Engineer: The target is a MafI family immunity protein from Streptomyces: MGRAAGESRVTSRPGTSNTGAMTVDRQTPQASWNRTRGHLDAARAHLTDLSDIDLSATDEFLEHNELGLAFDCLVDFGDDLDLPLAFWEHLDQAAREMRLYSDALHKPHLTAADLCRRYVAAASEQN

The starting design is a 94-residue minibinder: SEEERLELRRLVITAMMKIWKAHKEYKKIKKEIESEGASPELVAALEEVAIQLRFYLEFLEYVVEAFKEVSEEDDDQELIPAAERMLERYAGVV

The predicted pose of the binder on its target:
């Protein structure tokens, strides 16, 4: 049955007396966002010790839940660097969570998604 | 229309990424000039990227205003301030 929200978001939180299964609810939209953010953070970690990498725009996008834009930034950094497969595997997982590989309307992140797939494929071929 | 909204959203995102990439390249060329000197090739490359950056900043400004007229969702409302911060951040580069 439809879940027409219509409720206000002013207080910003769902009810505090909620299901006791919050810790195991991995299929909620919040759980998906948390996994996506986790993967982007893990990819980002490969860049933190490198000189001349300016992550300020990337971090601003992450802070404001523009995860697709953060993904685009991280892919572009990876294109300029020689990063391990783990970096690209995290970006691949984030792209899957955000459905950037599907033929969605207006494919706003197509260039970055194509690059990410290429790097994952290249690393798999070397193995 | 929904199709118009999604297309304008795509154009805003595309312009933002073009600006970010152009500015990243601009900084890379400037760093090369500092270390190698201002060869004619590096100066020409810097000028080309500056023109590109100016174009996308003007384009972003235009499409953001068009997008504001059709935006409906909370995600749309988050993107607009992000685009405006980018316009302000890079306004003085070129």
């Amino acid at each position: 049955m439809g879940r027409a929200a219509g409720e206000s978001r002013v207080t910003s939180r769902p009810g505090t007396s909620n299901t006791g299964a919050m810790t195991v609810d991995r299929q909620t939209p919040q759980a998906s966002w948390n996994r996506t953010r986790g993967h982007l953070d893990a990819a980002r970690a490969h860049l933190t010790d490198l000189s001349d990498i300016d992550l300020s725009a990337t971090d601003e996008f992450l802070e404001h839940n523009e995860l697709g834009l953060a993904f685009d930034c991280l892919v572009d950094f990876g294109d300029d660097l020689d990063l391990p497969l783990a970096f690209w595997e995290h970006l691949d997982q984030a792209a899957r969570e955000m459905r950037l590989y599907s033929d969605a309307l207006h494919k706003p992140h197509l260039t970055a998604a194509d690059l990410c797939r290429r790097y994952v494929a290249a690393a798999s071929e070397q193995n | 229309s929904e199709e118009e909204r999604l297309e304008l959203r795509r154009l805003v995102i595309t312009a933002m990424m073009k600006i970010w990439k152009a500015h990243k390249e601009y900084k890379k060329i400037k760093k090369e000039i500092e270390s190698e000197g201002a060869s004619p090739e590096l100066v020409a490359a810097l000028e080309e990227v500056a023109i590109q950056l100016r174009f996308y900043l003007e384009f972003l400004e235009y499409v953001v205003e068009a997008f504001k007229e059709v935006s409906e969702e909370d995600d749309d409302q988050e993107l607009i301030p992000a685009a405006e911060r980018m316009l302000e951040r890079y306004a003085g580069v070129v």

How does it sit on the target?

Analyst: The structures and the effects on binding are all computed, with no experimental test behind them. The binder's first helix lays Met16, Met17 and Trp20 across a largely hydrophobic target patch that includes Phe61, Leu69, Cys73 and Phe77. Further along, binder Lys21, Lys24, Lys27 and Lys31 pair with target aspartates, while the helix's beginning meets the target loop carrying His106 and Pro108. From the third helix, Arg85 and Arg89 reach target Glu60.

Engineer: Is Asp75Asn predicted to strengthen or weaken binding?

Analyst: To weaken it greatly. Binder Asp75 sits in a loop with no steady target contact, yet with the neutral amide the binder has no reliable placement. The contacts don't explain why.

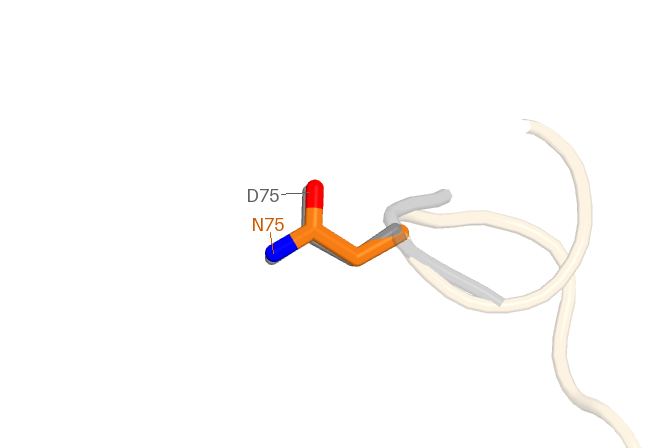
Asp75Asn on the earlier pose, with the old side chain gray and the new one orange; target residues, blue in close-ups, are too distant to appear. Throughout, dashed lines are the polar contacts of just the one model drawn; only those that persist from model to model count as bonds in the text.

Engineer: Does Trp20Ile compromise binding relative to the starting design?

Analyst: Yes, the predicted loss is severe. Binder Trp20 rests against target Cys73, Asp76 and Phe77, and with isoleucine no convincing complex emerges. A short, branched side chain probably cannot cover the surface that the flat ring does.

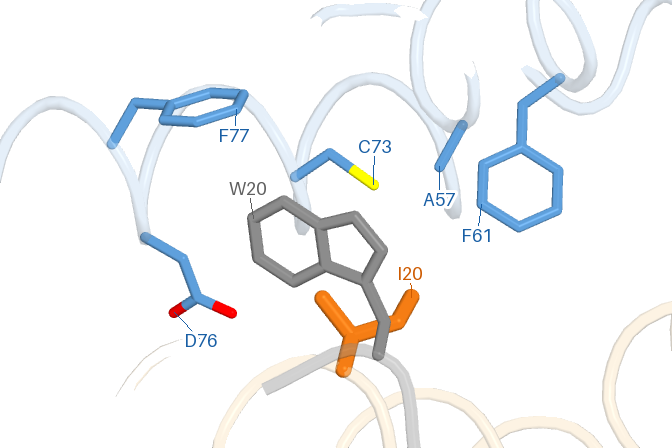
Trp20Ile with target Ala57, Phe61, Cys73, Asp76 and Phe77.

Engineer: Would Arg85Ile tighten or loosen the grip on the target?

Analyst: It is expected to loosen it. Binder Arg85 lies against target Glu60 and His64 and forms a salt bridge with the glutamate, whereas isoleucine only grazes them. The binder shifts, bringing its Leu79 onto target Glu66 and taking its Leu6 off target His106. Lost charge and reach may both matter.

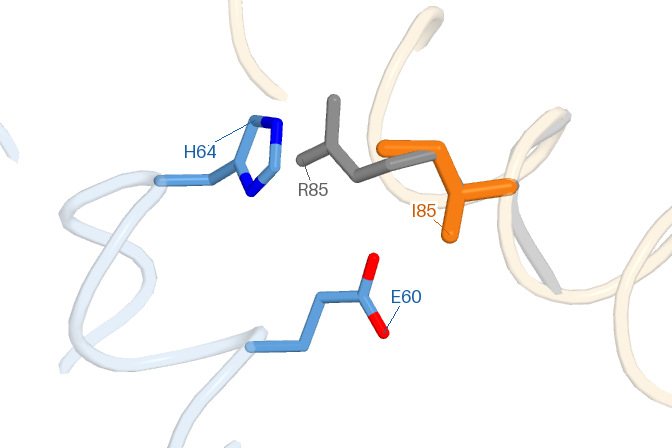
Arg85Ile with target Glu60 and His64, the old binder laid onto the new pose.

Engineer: True or false: Asp74Phe strengthens binding.

Analyst: False; predicted binding gets much weaker. Binder Asp74 is another loop residue with no lasting target contact, and the variant cannot be placed with confidence. Perhaps the loop's shape depends on its aspartates, though the contacts cannot show that.

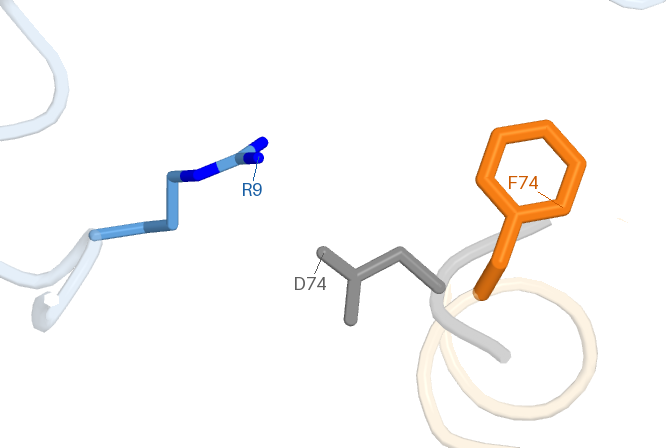
Asp74Phe on the earlier pose, with the target's Arg9.

Engineer: Would Lys24Tyr make a stronger or a weaker candidate?

Analyst: Far weaker, by the prediction. Binder Lys24 forms salt bridges with target Asp76 and Asp80, hydrogen-bonds to the Asp76 backbone and leans on Phe77. With tyrosine the binding mode becomes uncertain, plausibly because a neutral ring cannot replace a positive charge between acids.

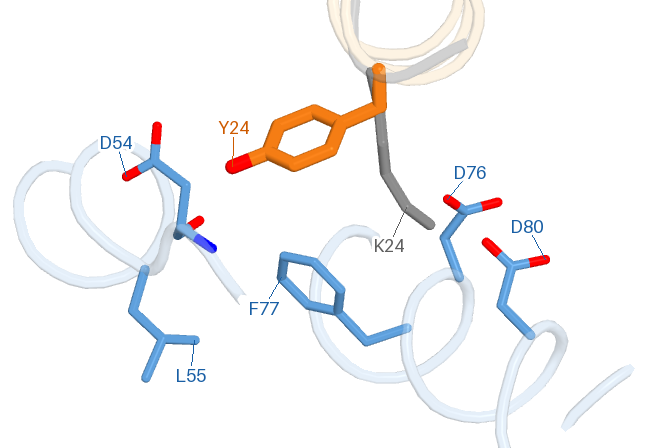
Lys24Tyr on the earlier pose, with target Asp54, Leu55, Asp76, Phe77 and Asp80.

Engineer: Is Glu7Arg expected to strengthen or weaken binding?

Analyst: To weaken it. Binder Glu7, early in the first helix, touches and hydrogen-bonds to target His106. Arginine finds no steady partner, and the binder's neighboring Leu6 loses the histidine too. That end of the helix may sit less well as a result.

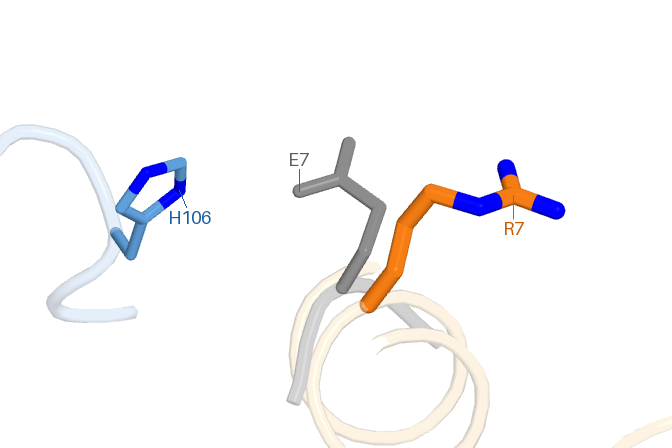
Glu7Arg with target His106.

Engineer: Does Leu6Val compromise binding?

Analyst: Yes, badly, as modeled. Binder Leu6 nestles against target His106, and the valine variant has no dependable pose. Valine is shorter and less suited to helices, and either could contribute.

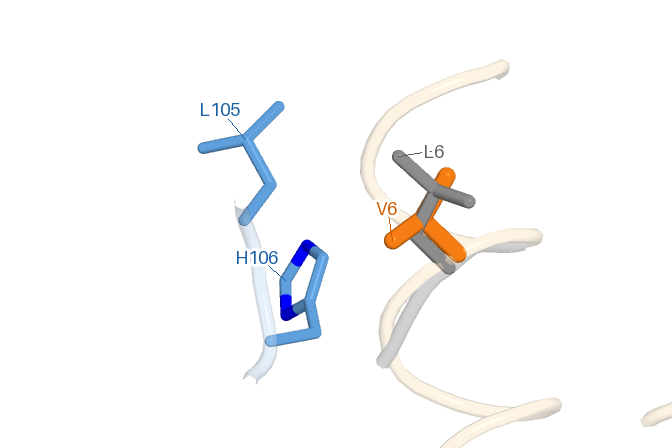
Leu6Val on the earlier pose, with target Leu105 and His106.

Engineer: Would Lys21Gln tighten or loosen the grip?

Analyst: Loosen it sharply, the prediction says. Binder Lys21 lies along target Asp76 and pairs with its charge. Glutamine cannot form that salt bridge, which may be why the binder's placement becomes doubtful.

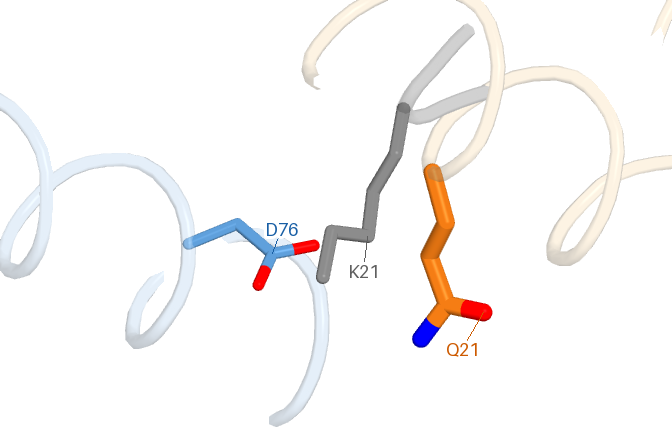
Lys21Gln with target Asp76.

Engineer: True or false: Lys24Arg strengthens binding.

Analyst: False; computed binding falls far below the starting design's. Arginine keeps the charge that binder Lys24 offers target Asp76 and Asp80, yet yields no trustworthy complex. Its bulkier tip may fit poorly in these surroundings.

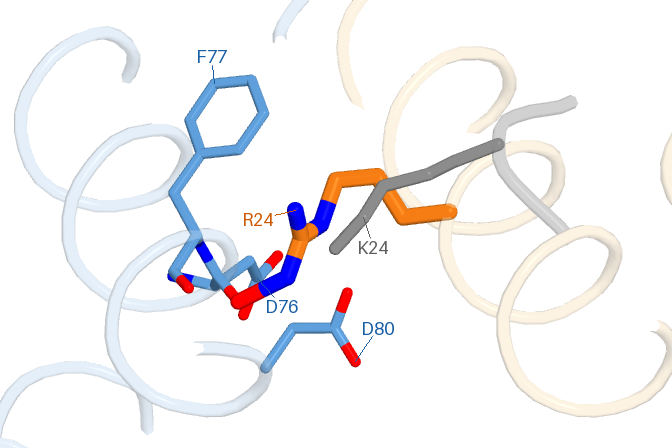
Lys24Arg with target Asp76, Phe77 and Asp80.

Engineer: Would Lys27Ser be a stronger or a weaker candidate?

Analyst: Stronger, according to the prediction. Binder Lys27, in the first helix, forms a salt bridge with Asp54 in a target loop, while serine makes no steady contact. The contacts don't explain the gain, though a salt bridge can be worth little once the cost of immobilizing a lysine and displacing water is paid. This becomes the best design so far, and Ser27 is carried forward.

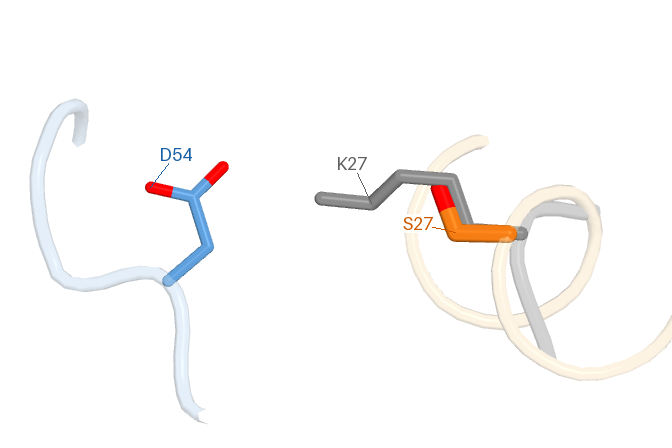
Lys27Ser with target Asp54.

Engineer: On that design, is Arg89Asn predicted to strengthen or weaken binding?

Analyst: To weaken it greatly. Binder Arg89 hydrogen-bonds to target Ser56 and forms a salt bridge with Glu60. Asparagine merely brushes Glu60, apparently lacking the length and charge to substitute. Binder Glu78 also comes near target Glu66, a possible repulsion.

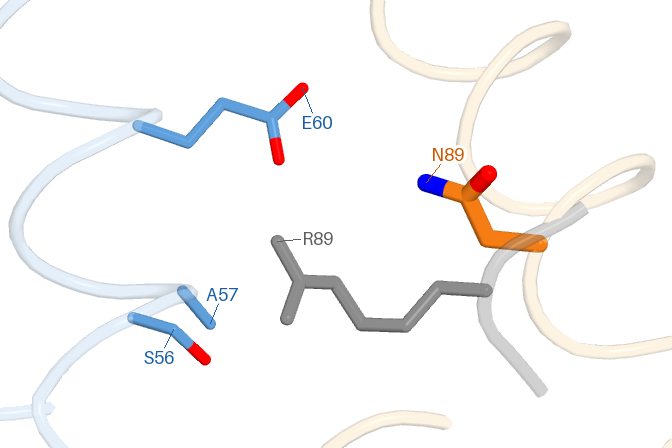
Arg89Asn with target Ser56, Ala57 and Glu60.

Engineer: Does Glu7Tyr compromise binding relative to the best design so far?

Analyst: Yes, it is predicted to. In the Ser27 design, binder Glu7 no longer has a steady target contact, and tyrosine makes none either. Binder Glu78 again approaches the like-charged target Glu66, but nothing at position 7 itself explains the loss.

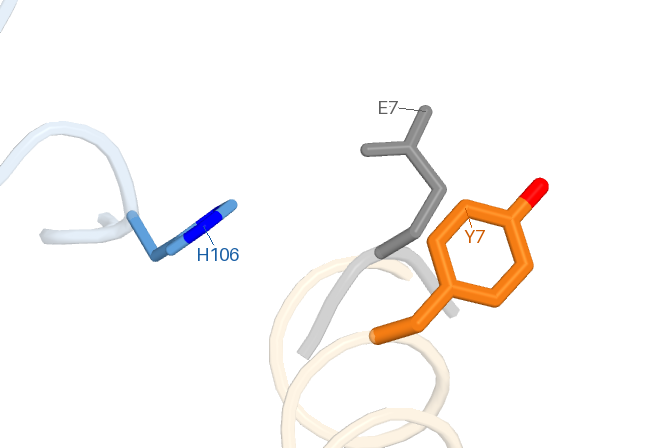
Glu7Tyr with target His106.

Engineer: Would Arg9Ala tighten or loosen the grip?

Analyst: The modeled grip is much looser. Neither arginine nor alanine at this first-helix position holds the target, but the distant salt bridge from binder Lys31 to target Asp52 disappears. That suggests an indirect effect on how the helix sits.

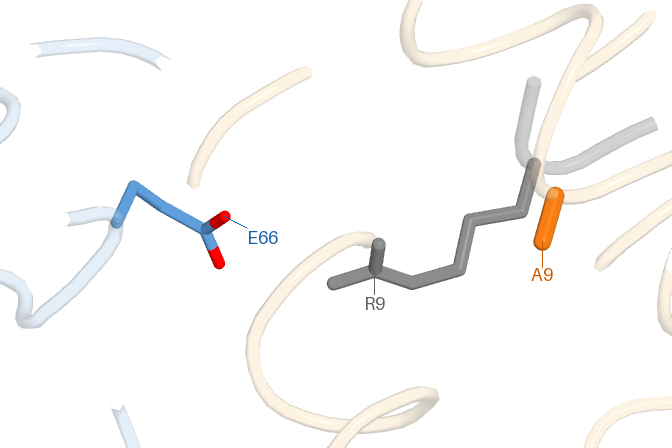
The binder's Arg9Ala with target Glu66.

Engineer: True or false: with Ser27 in place, Lys24Arg strengthens binding.

Analyst: False; predicted binding gets far weaker. Arginine keeps the lysine's links to target Asp76, Asp80 and Phe77. It adds packing against Asp76 and a backbone hydrogen bond there, which lysine lacks in this design, and binder Lys28 pairs with target Asp80. The added contacts leave the loss unexplained.

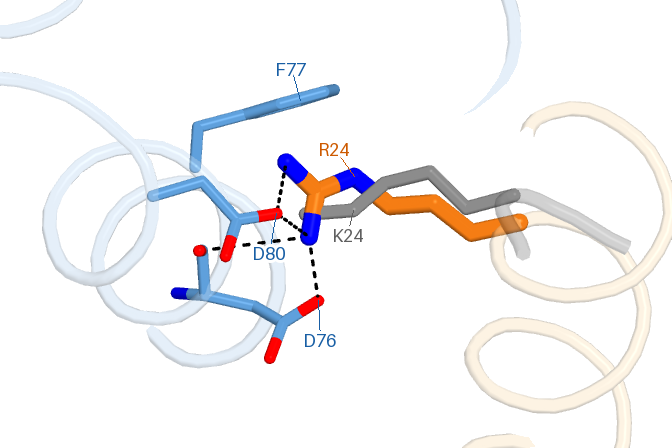
Lys24Arg in the Ser27 design, with target Asp76, Phe77 and Asp80.

Engineer: Would Trp20Phe be a stronger or a weaker candidate?

Analyst: Stronger, as computed. Phenylalanine keeps the tryptophan's contacts with target Cys73, Asp76 and Phe77 and adds Ala57, while binder Met86 settles against target Phe61. Given the isoleucine result, the site seems to favor an aromatic ring, and the smaller one may let the binder sit more snugly. Phe20 joins Ser27 in the best design so far.

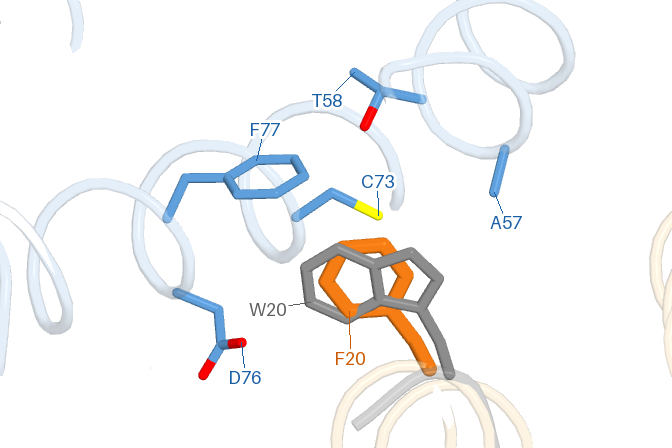
Trp20Phe with target Ala57, Thr58, Cys73, Asp76 and Phe77.

Engineer: Beside Phe20, is Lys24Arg predicted to strengthen or weaken binding?

Analyst: Neither; predicted binding stays about the same. Arginine reproduces the lysine's contacts with target Asp76, Phe77 and Asp80. Binder Lys28 gains a salt bridge to target Asp80, while binder Arg89 loses its packing against target Ser56. The smaller ring one helical turn away may make room for arginine, which fares badly in both steps with Trp20. Lysine stays.

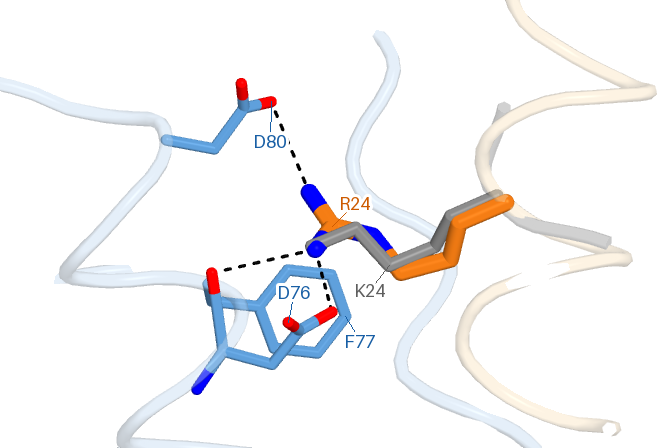
Lys24Arg in the Phe20 design, with target Asp76, Phe77 and Asp80.

Engineer: Does Arg9Lys compromise binding?

Analyst: Yes, expected binding is weaker. Neither side chain steadily touches the target. Binder Ile13 gains contact with target Leu69, and binder Lys21 regains its salt bridge to target Asp76, so the contacts don't account for the loss. Arginine may support the binder's own structure in a way that lysine and alanine cannot.

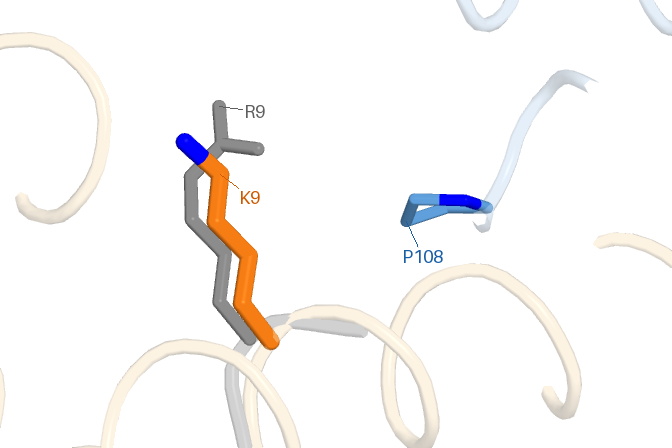
The binder's Arg9Lys with target Pro108.

Engineer: Would Pro81Ile tighten or loosen the grip?

Analyst: It is predicted to loosen it drastically. Binder Pro81 has no stable target contact, yet isoleucine leaves the complex unresolved. Proline often suits the beginning of a helix, so it may help set up the third helix here.

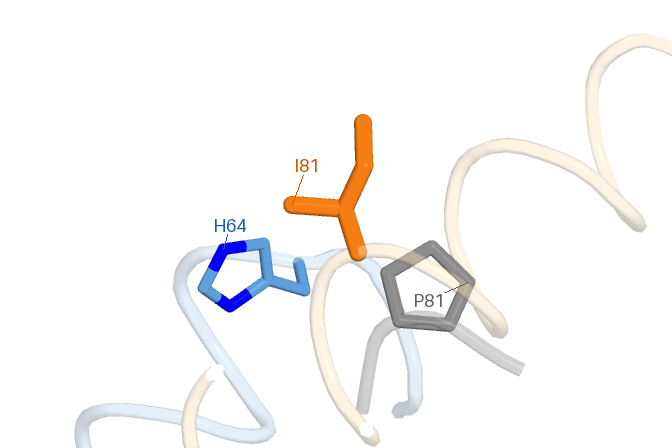
Pro81Ile with target His64.

Engineer: True or false: Arg85Phe strengthens binding.

Analyst: False; modeled binding gets weaker. The ring still touches target Glu60 but gives up the salt bridge and the His64 contact. Binder Arg89 also loses its bridge to Glu60 and its packing against target Ser56. Binder Leu79, Pro81 and Ala82 newly meet target Glu66, His64 and Phe61, respectively, but this apparently cannot repay the lost charge pairing.

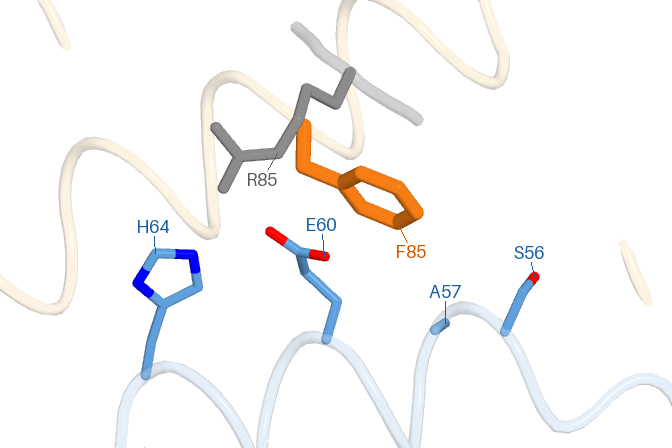
Arg85Phe with target Ser56, Ala57, Glu60 and His64.

Engineer: Which design is best overall?

Analyst: The one with the mutations Trp20Phe and Lys27Ser, which has a confidently modeled interface and is predicted to bind far better than the start: SEEERLELRRLVITAMMKIFKAHKEYSKIKKEIESEGASPELVAALEEVAIQLRFYLEFLEYVVEAFKEVSEEDDDQELIPAAERMLERYAGVV

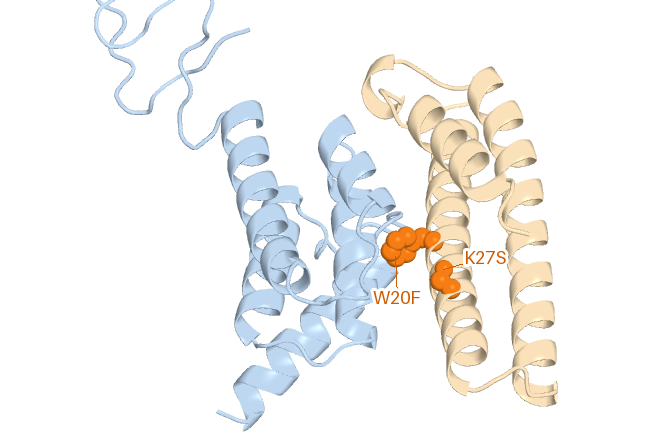
The final complex, with the target pale blue, the binder pale orange, and binder Phe20 and Ser27 as orange spheres.

Engineer: What does this target want from a binder?

Analyst: The predictions favor a hydrophobic center flanked by positive charges. Binder Met16, Met17, Phe20 and Met86 cover the target's patch around Phe61, Leu69, Cys73 and Phe77. Of these, only position 20 is varied, and there phenylalanine beats tryptophan, while isoleucine does poorly.

Around that center, they favor binder Lys21 and Lys24 facing the target's Asp76 and Asp80 region, and binder Arg85 and Arg89 facing target Glu60. Arginine at 24 is tolerated only alongside Phe20. Not every salt bridge is needed, since serine does better than lysine at 27.

They argue against uncharged replacements at binder positions 21, 24, 85 and 89. They also favor keeping binder Leu6, Glu7, Arg9, Asp74, Asp75 and Pro81, where every mutation tried weakens predicted binding, even though none of these residues steadily touches the target in the final design.